The target is a DUF4249 domain-containing protein from Sphingobacterium.

Target sequence: MQRIYYIVLLFSVLLVSCEDKIDINLNDASPKVVIVGDLSNLSDQHQIRVSKTIAFNQPANSIPVNNATVQVTEVGGRTYTFQLSDQNGNYSVRNMQLRVGRSYKLSVTVEGQLYESVSSVPPYVEVEKFGLKEESIFGDIYKYVVFTFTDPVGVENYYRYLISVNKKKMEFAAVLSDKFNDGLSVSHDIANEDNDLVAGDEVVIRRQCIDKGVYRYWNDFQLTNPGSASPANPTSNITNGALGYFSTSSAKEYSTIIE

Starting binder: GRRRRGRRRRRRRRREIEELEAKLEEILEQLEIIKAILIFVYLYYRNSDDPDEDVLELLSFLLRTVFKQIKTVKRILKQVEEWIAEDEQ

Modelled complex:
Amino acid sequence: MQRIYYIVLLFSVLLVSCEDKIDINLNDASPKVVIVGDLSNLSDQHQIRVSKTIAFNQPANSIPVNNATVQVTEVGGRTYTFQLSDQNGNYSVRNMQLRVGRSYKLSVTVEGQLYESVSSVPPYVEVEKFGLKEESIFGDIYKYVVFTFTDPVGVENYYRYLISVNKKKMEFAAVLSDKFNDGLSVSHDIANEDNDLVAGDEVVIRRQCIDKGVYRYWNDFQLTNPGSASPANPTSNITNGALGYFSTSSAKEYSTIIE
Amino acid sequence: GRRRRGRRRRRRRRREIEELEAKLEEILEQLEIIKAILIFVYLYYRNSDDPDEDVLELLSFLLRTVFKQIKTVKRILKQVEEWIAEDEQ
């Protein structure tokens, strides 16, 4: 108790001491290119969005970039050129099947500047049991969809979950690593953001096996953006200062009706 | 008798629930401060030169633990607030 007060007090003094050396330059918020590519082996059709951030003194909306060159190359294989598919900065491709164990290189050119990323498609870690779980806290019931599986030994594995409730848009639910669970039987409990699933809800969950760079992006997101109006930007896996991420994943979808 | 005993029991229950609510709110405030400190430490270390990935994952684990505790306390507070609302009817 007394030692923890000293630690907290010392930390507080250090924070005050650093304030005088921090210059906040609100006028140095130049536009940044934002690239979002979320590709999986669930489809042979994919879309990548290219946009720019708005300057600090304007409402927070992105401006589409409709004049980019967008290519994805399977390392050691063919190059796919994505074509502008609307006026909202979306670039699309057909007949592009991602292959497990392969790496894909993104190349985006905007006004002569090159942005690159490499993402790998990990093997899919099979689900051994797909079920439901309830947790009661003082009479309130919280419902989850549960994925049980064995974590592969000696391999770092990363998982991302998206959830759709009652045919609504798929939304981010969680990212997790196996850092502390290697070789163990693992259960992931998944719910929507508000954790208000009720009997009769139709739930579809997309479970993705992702690489480390994609995990880092979404882990930063989930740790620094819950309810924040001005979150820190997640660590991008795209070069040249771009925001956003490039993901190639192996994925499966699971559906159930909550009981 | 019965009305006086029932009113005294309801007043005691209400006082106990309100004390629990106040304590839970204090705990939640402390947890939010710890969260803010850990977010700052995470971002500071992440943005340093050559951050150790094992340390980043440890900080991530600590943050997820704090988030879980905050979520649990918020759920308990929701139930306590419902109990107070029932008593006011």
């Amino acid at each position: 108790m007394q030692r923890i007060y000293y630690i907290v007090l010392l930390f507080s003094v250090l924070l005050v001491s650093c304030e005088d050396k921090i210059d906040i330059n609100l006028n140095d918020a130049s536009p940044k290119v934002v690239i979002v590519g979320d590709l999986s082996n669930l489809s042979d059709q994919h879309q990548i969005r290219v946009s720019k951030t708005i300057a600090f003194n304007q409402p927070a909306n992105s401006i589409p970039v409709n004049n980019a060159t967008v290519q994805v190359t399977e390392v050691g294989g063919r190059t796919y050129t994505f074509q502008l598919s609307d006026q909202n900065g979306n670039y699309s491709v057909r007949n592009m099947q991602l292959r497990v164990g392969r790496s894909y290189k993104l190349s985006v050119t905007v006004e002569g500047q090159l942005y690159e990323s490499v993402s790998s498609v990990p093997p899919y870690v099979e689900v051994e049991k797909f079920g439901l779980k309830e947790e009661s806290i003082f009479g309130d019931i919280y419902k989850y969809v549960v994925f049980t599986f064995t974590d592969p030994v000696g391999v770092e594995n990363y998982y991302r979950y998206l959830i759709s409730v009652n045919k609504k848009k798929m939304e981010f639910a969680a990212v997790l690593s196996d850092k502390f669970n290697d070789g163990l039987s693992v259960s992931h409990d998944i719910a929507n953001e508000d954790n208000d699933l009720v009997a009769g809800d139709e739930v579809v969950i997309r479970r993705q096996c992702i690489d480390k760079g994609v995990y880092r992006y979404w882990n930063d997101f989930q740790l620094t953006n819950p309810g924040s109006a001005s979150p820190a930007n997640p660590t991008s896996n795209i070069t040249n200062g771009a925001l956003g991420y490039f993901s190639t994943s192996s994925a499966k979808e699971y559906s159930t009706i909550i009981e | 008798g019965r009305r006086r005993r029932g009113r005294r029991r309801r007043r005691r229950r209400r006082r106990e629930i309100e004390e629990l609510e106040a304590k839970l709110e204090e705990i939640l405030e402390q947890l939010e401060i710890i969260k803010a400190i850990l977010i700052f430490v995470y971002l500071y270390y992440r943005n340093s030169d050559d951050p150790d990935e094992d340390v980043l994952e440890l900080l991530s684990f600590l943050l997820r633990t704090v988030f879980k505790q905050i979520k649990t306390v918020k759920r308990i507070l929701k139930q306590v607030e419902e109990w107070i609302a029932e008593d006011e009817q």

Every structure and binding outcome here is a computed prediction, and none has been measured.

## Mutant 1

Problem: The binder's Arg46, in helix 1, forms a salt bridge with the target's Asp220 and hydrogen bonds with Thr235 and the Asn233 backbone. Lys78, in helix 2, has no lasting target contact. What follows from Arg46Gln with Lys78His?

Solution: The predicted loss is large, and the binder cannot be placed reliably. Shorter, neutral glutamine cannot form the salt bridge, making it the likelier cause. The starting design remains the current lead.

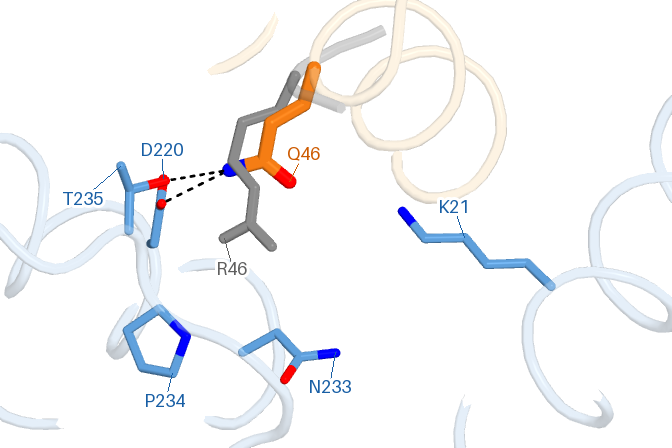
Arg46Gln near the target's Asp220, Asn233 and Thr235, with the old side chain gray, the new one orange and target residues blue. Here and below, any dashes link polar atoms that lie close in one sampled model; only those that persist from model to model count as bonds in the text.

## Mutant 2

Problem: In binder helix 2, Glu53 pairs with the target's Lys212, Glu57 hydrogen-bonds to Ser177 and Tyr215 and touches Lys179 and Phe180, and Arg75 lies against Tyr142 and Asn195. How do Glu53Val, Glu57Ser and Arg75Asp fare?

Solution: They score far below the current lead, with no dependable binding geometry. Removing two acids near lysines and reversing another charge could each contribute.

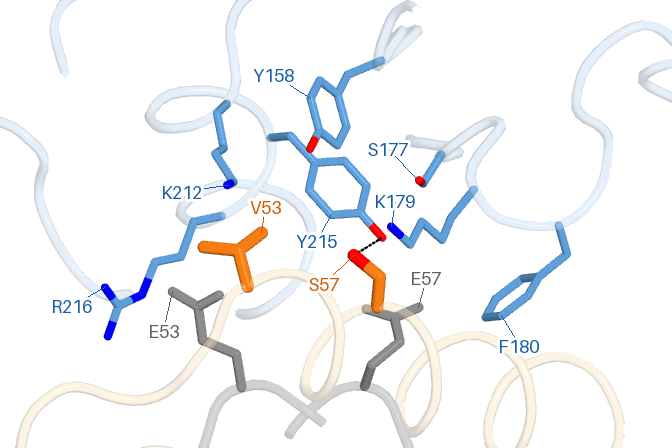
Glu57Ser and Glu53Val with the target's Ser177, Lys179, Lys212 and Tyr215.

## Mutant 3

Problem: In binder helix 2, Arg64 hydrogen-bonds to the target's Asn219, and Gln79 touches Phe138. What do Arg64Leu and Gln79Lys do?

Solution: The predicted effect is positive, and this becomes the current lead. Leu64 meets the target's Leu223. Lys79 still touches Phe138, hydrogen-bonds to its backbone and forms a salt bridge with Asp140. Either swap could outweigh Glu57's lost contact with Tyr215.

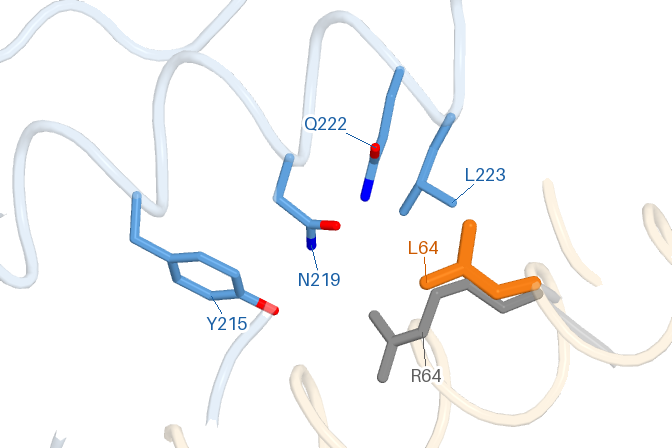
Arg64Leu with the target's Asn219 and Leu223.

## Mutant 4

Problem: In binder helix 2, Phe61 rests on the target's Phe180 and Leu63 on Leu223. What happens with Phe61Leu and Leu63Arg?

Solution: Predicted affinity is much lower, and no trustworthy complex emerges. Putting a charge against nonpolar Leu223 is a plausible cause, though the swaps are not separated.

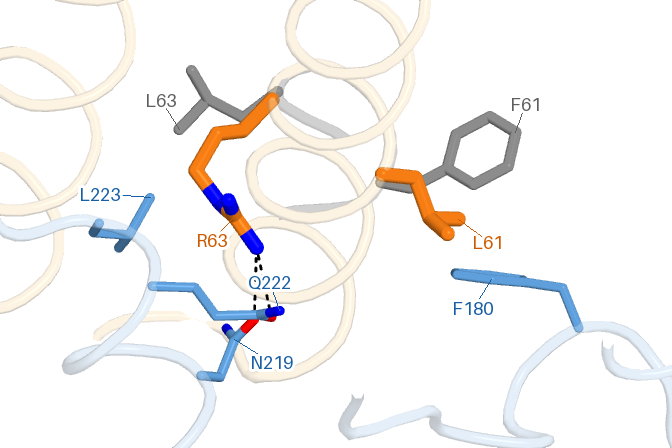
Leu63Arg and Phe61Leu with the target's Leu223 and Phe180.

## Mutant 5

Problem: The binder's Leu64 touches the target's Leu223. What does reverting it, Leu64Arg, do?

Solution: Predicted binding is about unchanged, so the current lead keeps leucine. Arg64 regains its hydrogen bond to Asn219, and Glu57 regains Tyr215. Since either residue serves, Lys79 probably accounts for mutant 3's gain.

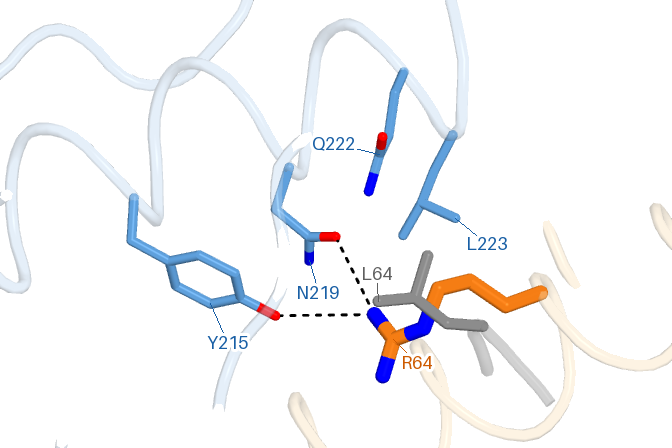
Leu64Arg with the target's Asn219 and Leu223.

## Mutant 6

Problem: In binder helix 2, Asp54 forms a salt bridge with the target's Lys179, while Glu57 touches Lys179 and Phe180. What comes of Asp54Asn and Glu57Asn?

Solution: The mutant scores level with the current lead and is set aside. Asn54 hydrogen-bonds to Lys179, and Asn57 keeps both neighbors. Neutral polar groups apparently suffice here.

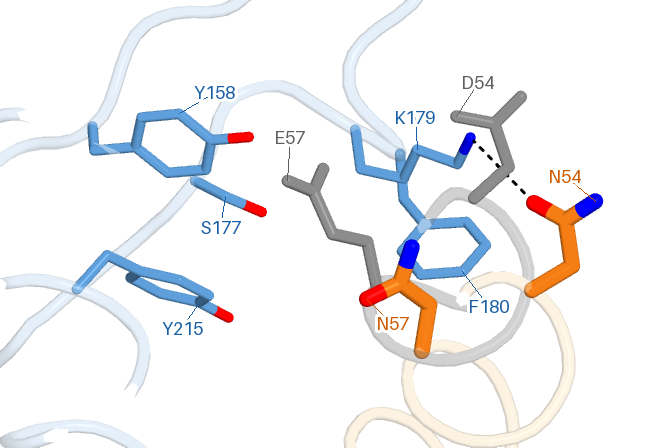
Glu57Asn and Asp54Asn with the target's Lys179 and Phe180.

## Mutant 7

Problem: Ile76, in binder helix 2, sits against the target's Phe138. How does Ile76Met compare?

Solution: It is predicted to boost binding and becomes the current lead. Met76 keeps the contact, binder Val80 joins it on Phe138, and Lys79 nestles against Asp140. Flexible, unbranched methionine may let the helix settle better around this loop.

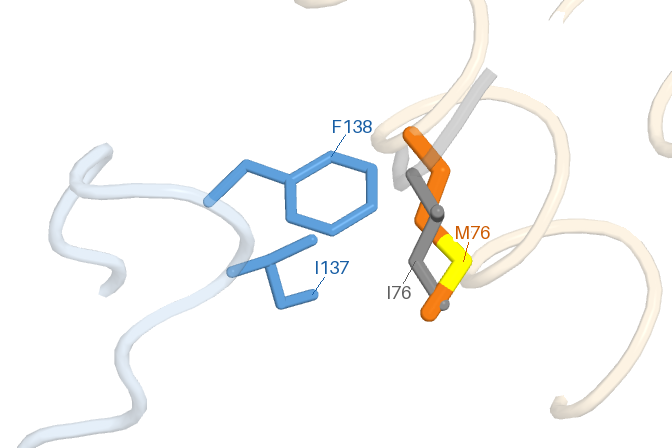
Ile76Met with the target's Ile137 and Phe138.

## Mutant 8

Problem: The binder's Leu43, in helix 1, touches the target's Thr224. In helix 2, Leu58 grazes Phe180, and Arg75 lies against Ile137 and Tyr142 and hydrogen-bonds to Tyr144. What do Leu43Phe, Leu58Ile and Arg75Ser do?

Solution: A large predicted loss rules them out. Phe43 reaches Asp220 and Pro231 as well as Thr224, while Ile58 remains marginal. Ser75 touches Ile137 and hydrogen-bonds to Tyr142 but misses Tyr144, and Lys79 loses Asp140. Shortening residue 75 may loosen this end, although the bulkier Phe43 could also be responsible.

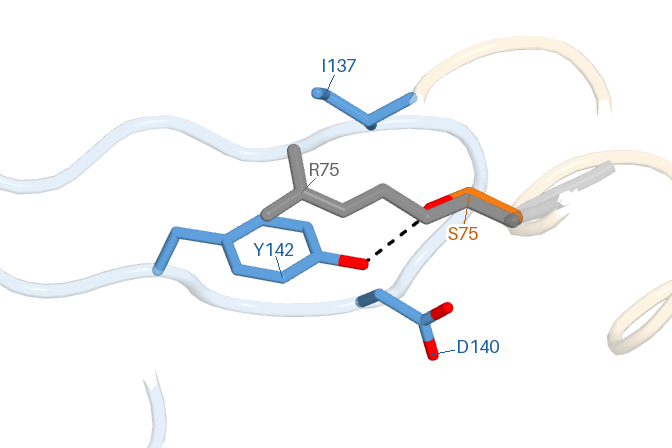
Arg75Ser with the target's Ile137, Asp140 and Tyr142, the old binder laid onto the new pose.

## Mutant 9

Problem: The binder's Arg46 holds the target's Asp220, Asn233 and Thr235, and Phe67, in helix 2, touches Leu223. What is the effect of Arg46Trp and Phe67Ile?

Solution: The predicted effect is negative, so neither is kept. Ile67 retains Leu223. Trp46 touches Arg216 and hydrogen-bonds to Thr235 but gives up Asp220 and Asn233. The binder shifts, taking Tyr42 off Leu223 and Leu43 off Thr224. As in mutant 1, the missing salt bridge is a likely cause.

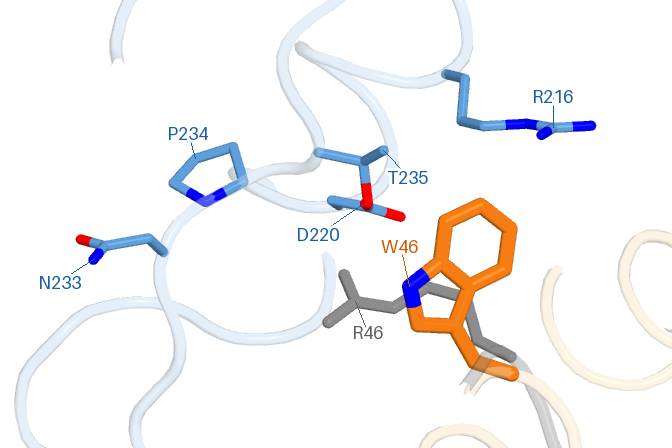
Arg46Trp with the target's Arg216, Asp220, Asn233 and Thr235.

## Mutant 10

Problem: The binder's Glu18, in helix 1, has no stable target partner. In helix 2, Ser60 hydrogen-bonds to the target's Asn219 and Phe61 touches Phe180. How do Glu18Arg, Ser60Thr and Phe61Gln fare?

Solution: A predicted gain makes this the current lead. Thr60 keeps the hydrogen bond and also touches Leu223, Gln61 stays against Phe180, and Arg18 finds no partner. Elsewhere, Phe40 meets the target's Cys18. Threonine's extra methyl is a plausible contributor, but no swap is isolated.

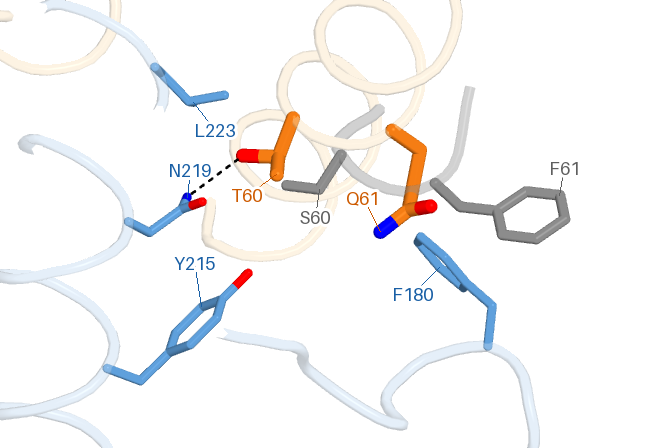
Ser60Thr and Phe61Gln with the target's Asn219, Leu223 and Phe180.

## Mutant 11

Problem: The binder's Glu53 forms salt bridges with the target's Lys212 and Arg216 but lies near the like-charged Glu156. Leu58 touches Phe180. What do Glu53Asp and Leu58Ile change?

Solution: Predicted affinity is similar, and the current lead stands. Asp53 keeps both bridges and avoids Glu156, while Ile58 keeps Phe180. Acid length seems to matter little.

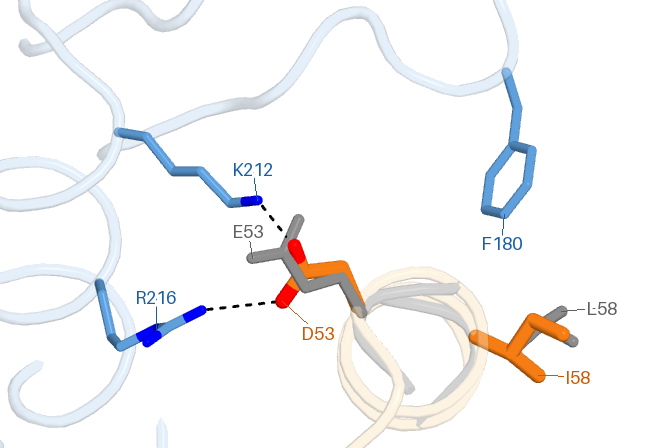
Glu53Asp and Leu58Ile with the target's Lys212, Arg216 and Phe180.

## Mutant 12

Problem: Val80, in binder helix 2, touches the target's Phe138. What happens with Val80Ala?

Solution: The predicted effect is neutral, and valine stays. Ala80 loses the contact, which is probably secondary because several other binder residues surround the ring.

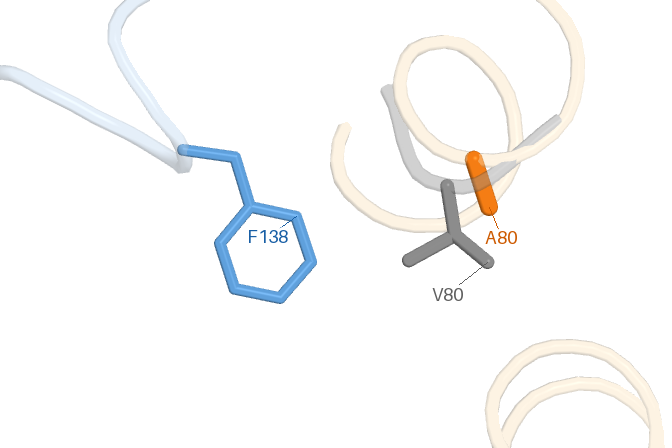
Val80Ala with the target's Phe138.

## Mutant 13

Problem: The binder's Leu63 rests on the target's Leu223. How does Leu63Met do?

Solution: It scores alongside the current lead without replacing it. Met63 keeps the contact, suggesting that another nonpolar chain of similar size is acceptable.

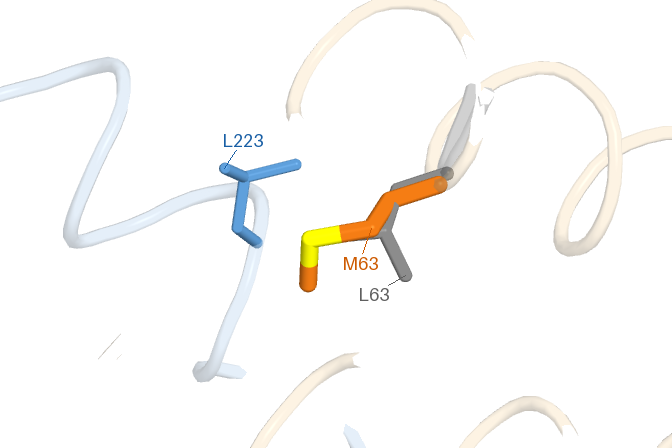
Leu63Met with the target's Leu223.

## Mutant 14

Problem: In binder helix 1, Lys35 makes no consistent target contact, and Ile39 only brushes the target's Leu223 and Thr224. What follows from Lys35Tyr and Ile39Leu?

Solution: There is no clear predicted change, and neither is adopted. Tyr35 hydrogen-bonds to the Leu223 backbone and touches Pro226, while Leu39 sits against Leu223 and Thr224. Losses may offset this, as Leu43 leaves Thr224 and Phe67 trades Leu223 for Pro226.

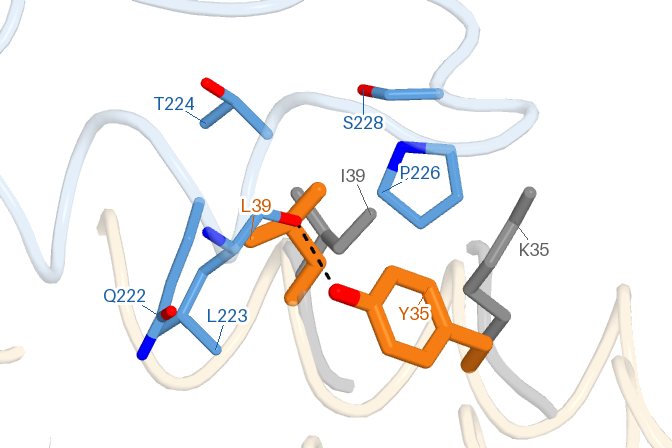
Ile39Leu and Lys35Tyr with the target's Leu223, Thr224 and Pro226.

## Mutant 15

Problem: The binder's Leu58 touches the target's Phe180, and Leu63 touches Leu223. What do Leu58Trp and Leu63Tyr do?

Solution: They are predicted to diminish binding and are dropped. Trp58 hardly meets Phe180. Tyr63 contacts Leu223, but Thr60, Leu64 and Phe67 all lose it, suggesting that the larger ring crowds them away.

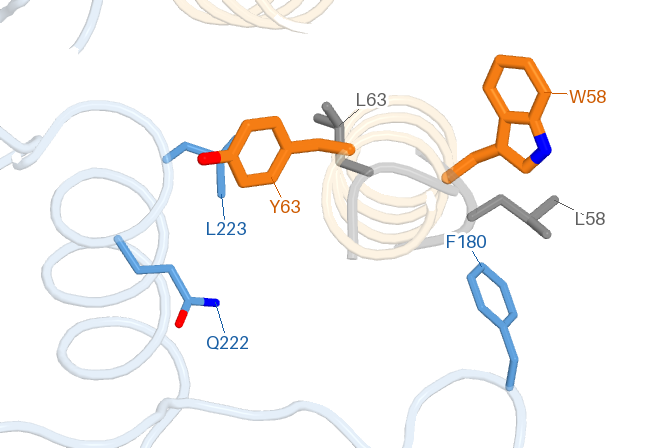
Leu63Tyr and Leu58Trp with the target's Leu223 and Phe180.

## Mutant 16

Problem: The binder's Arg11, in helix 1, has no regular target contact. Glu53 pairs with the target's Lys212 and Arg216, and Leu58 touches Phe180. How do Arg11Lys, Glu53Asp and Leu58Ile compare?

Solution: Predicted binding holds steady, as does the current lead. Asp53 and Ile58 keep those partners, and Lys11 has none, so it appears to add nothing to mutant 11.

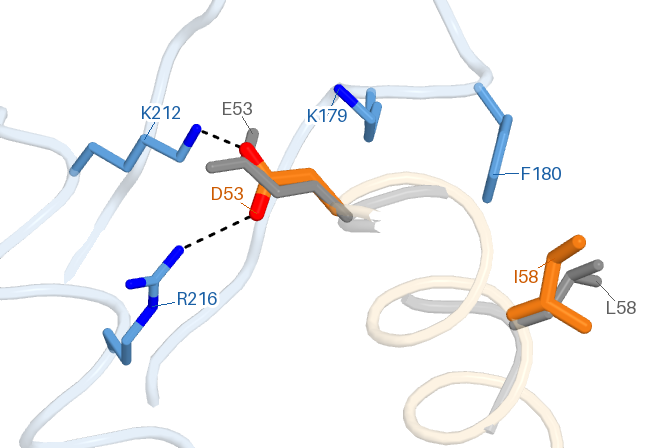
Glu53Asp and Leu58Ile with the target's Phe180, Lys212 and Arg216.

## Mutant 17

Problem: The binder's Lys35 lacks a lasting target partner. What does Lys35Tyr do alone?

Solution: It scores about even and is not kept. Tyr35 again hydrogen-bonds to the target's Leu223 backbone, and Leu43 again leaves Thr224, so the contacts may simply trade off.

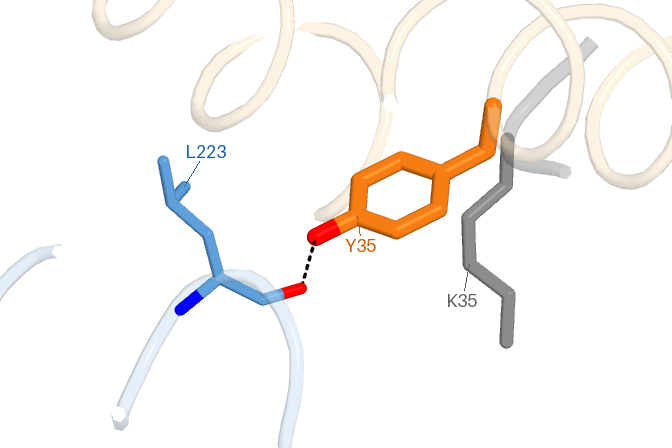
Lys35Tyr with the target's Leu223.

## What the target wants

The best design is mutant 10, which carries Glu18Arg, Ser60Thr, Phe61Gln, Arg64Leu, Ile76Met and Gln79Lys. It scores far above the start and has a confidently predicted interface.

Final binder: GRRRRGRRRRRRRRREIRELEAKLEEILEQLEIIKAILIFVYLYYRNSDDPDEDVLELLTQLLLTVFKQIKTVKRMLKKVEEWIAEDEQ

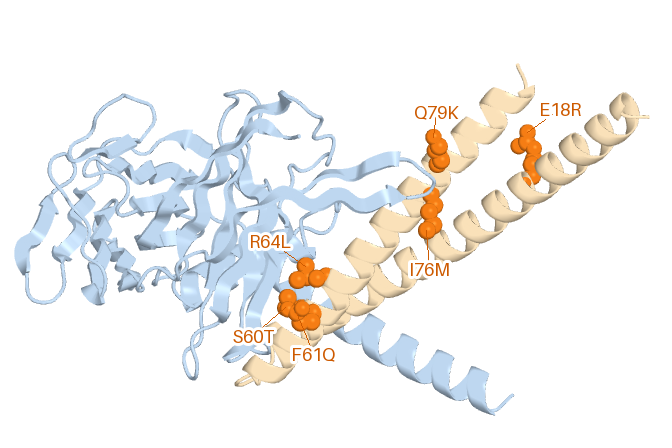
The final complex, with the target pale blue, the binder pale orange and side chains that differ from the start as orange spheres.

Around the target's Phe138 loop, the predictions favor methionine at binder position 76 and lysine at 79, which pairs with Asp140. They also support retaining Arg75 against Tyr142 and Tyr144, and Arg46 against Asp220, Asn233 and Thr235. Every replacement of either arginine comes with a predicted loss, though always alongside other swaps.

Against the target's Leu223, the predictions favor a medium-sized nonpolar residue at binder position 63, with Thr60 nearby also bonding to Asn219. Either acid suits position 53, facing Lys212 and Arg216. Positions 54 and 57 accept asparagine, and 35, 64 and 80 tolerate the alternatives tried.

The predictions argue against stripping the two arginines, putting charge or bulk at 63, and assuming that an added contact means a better design.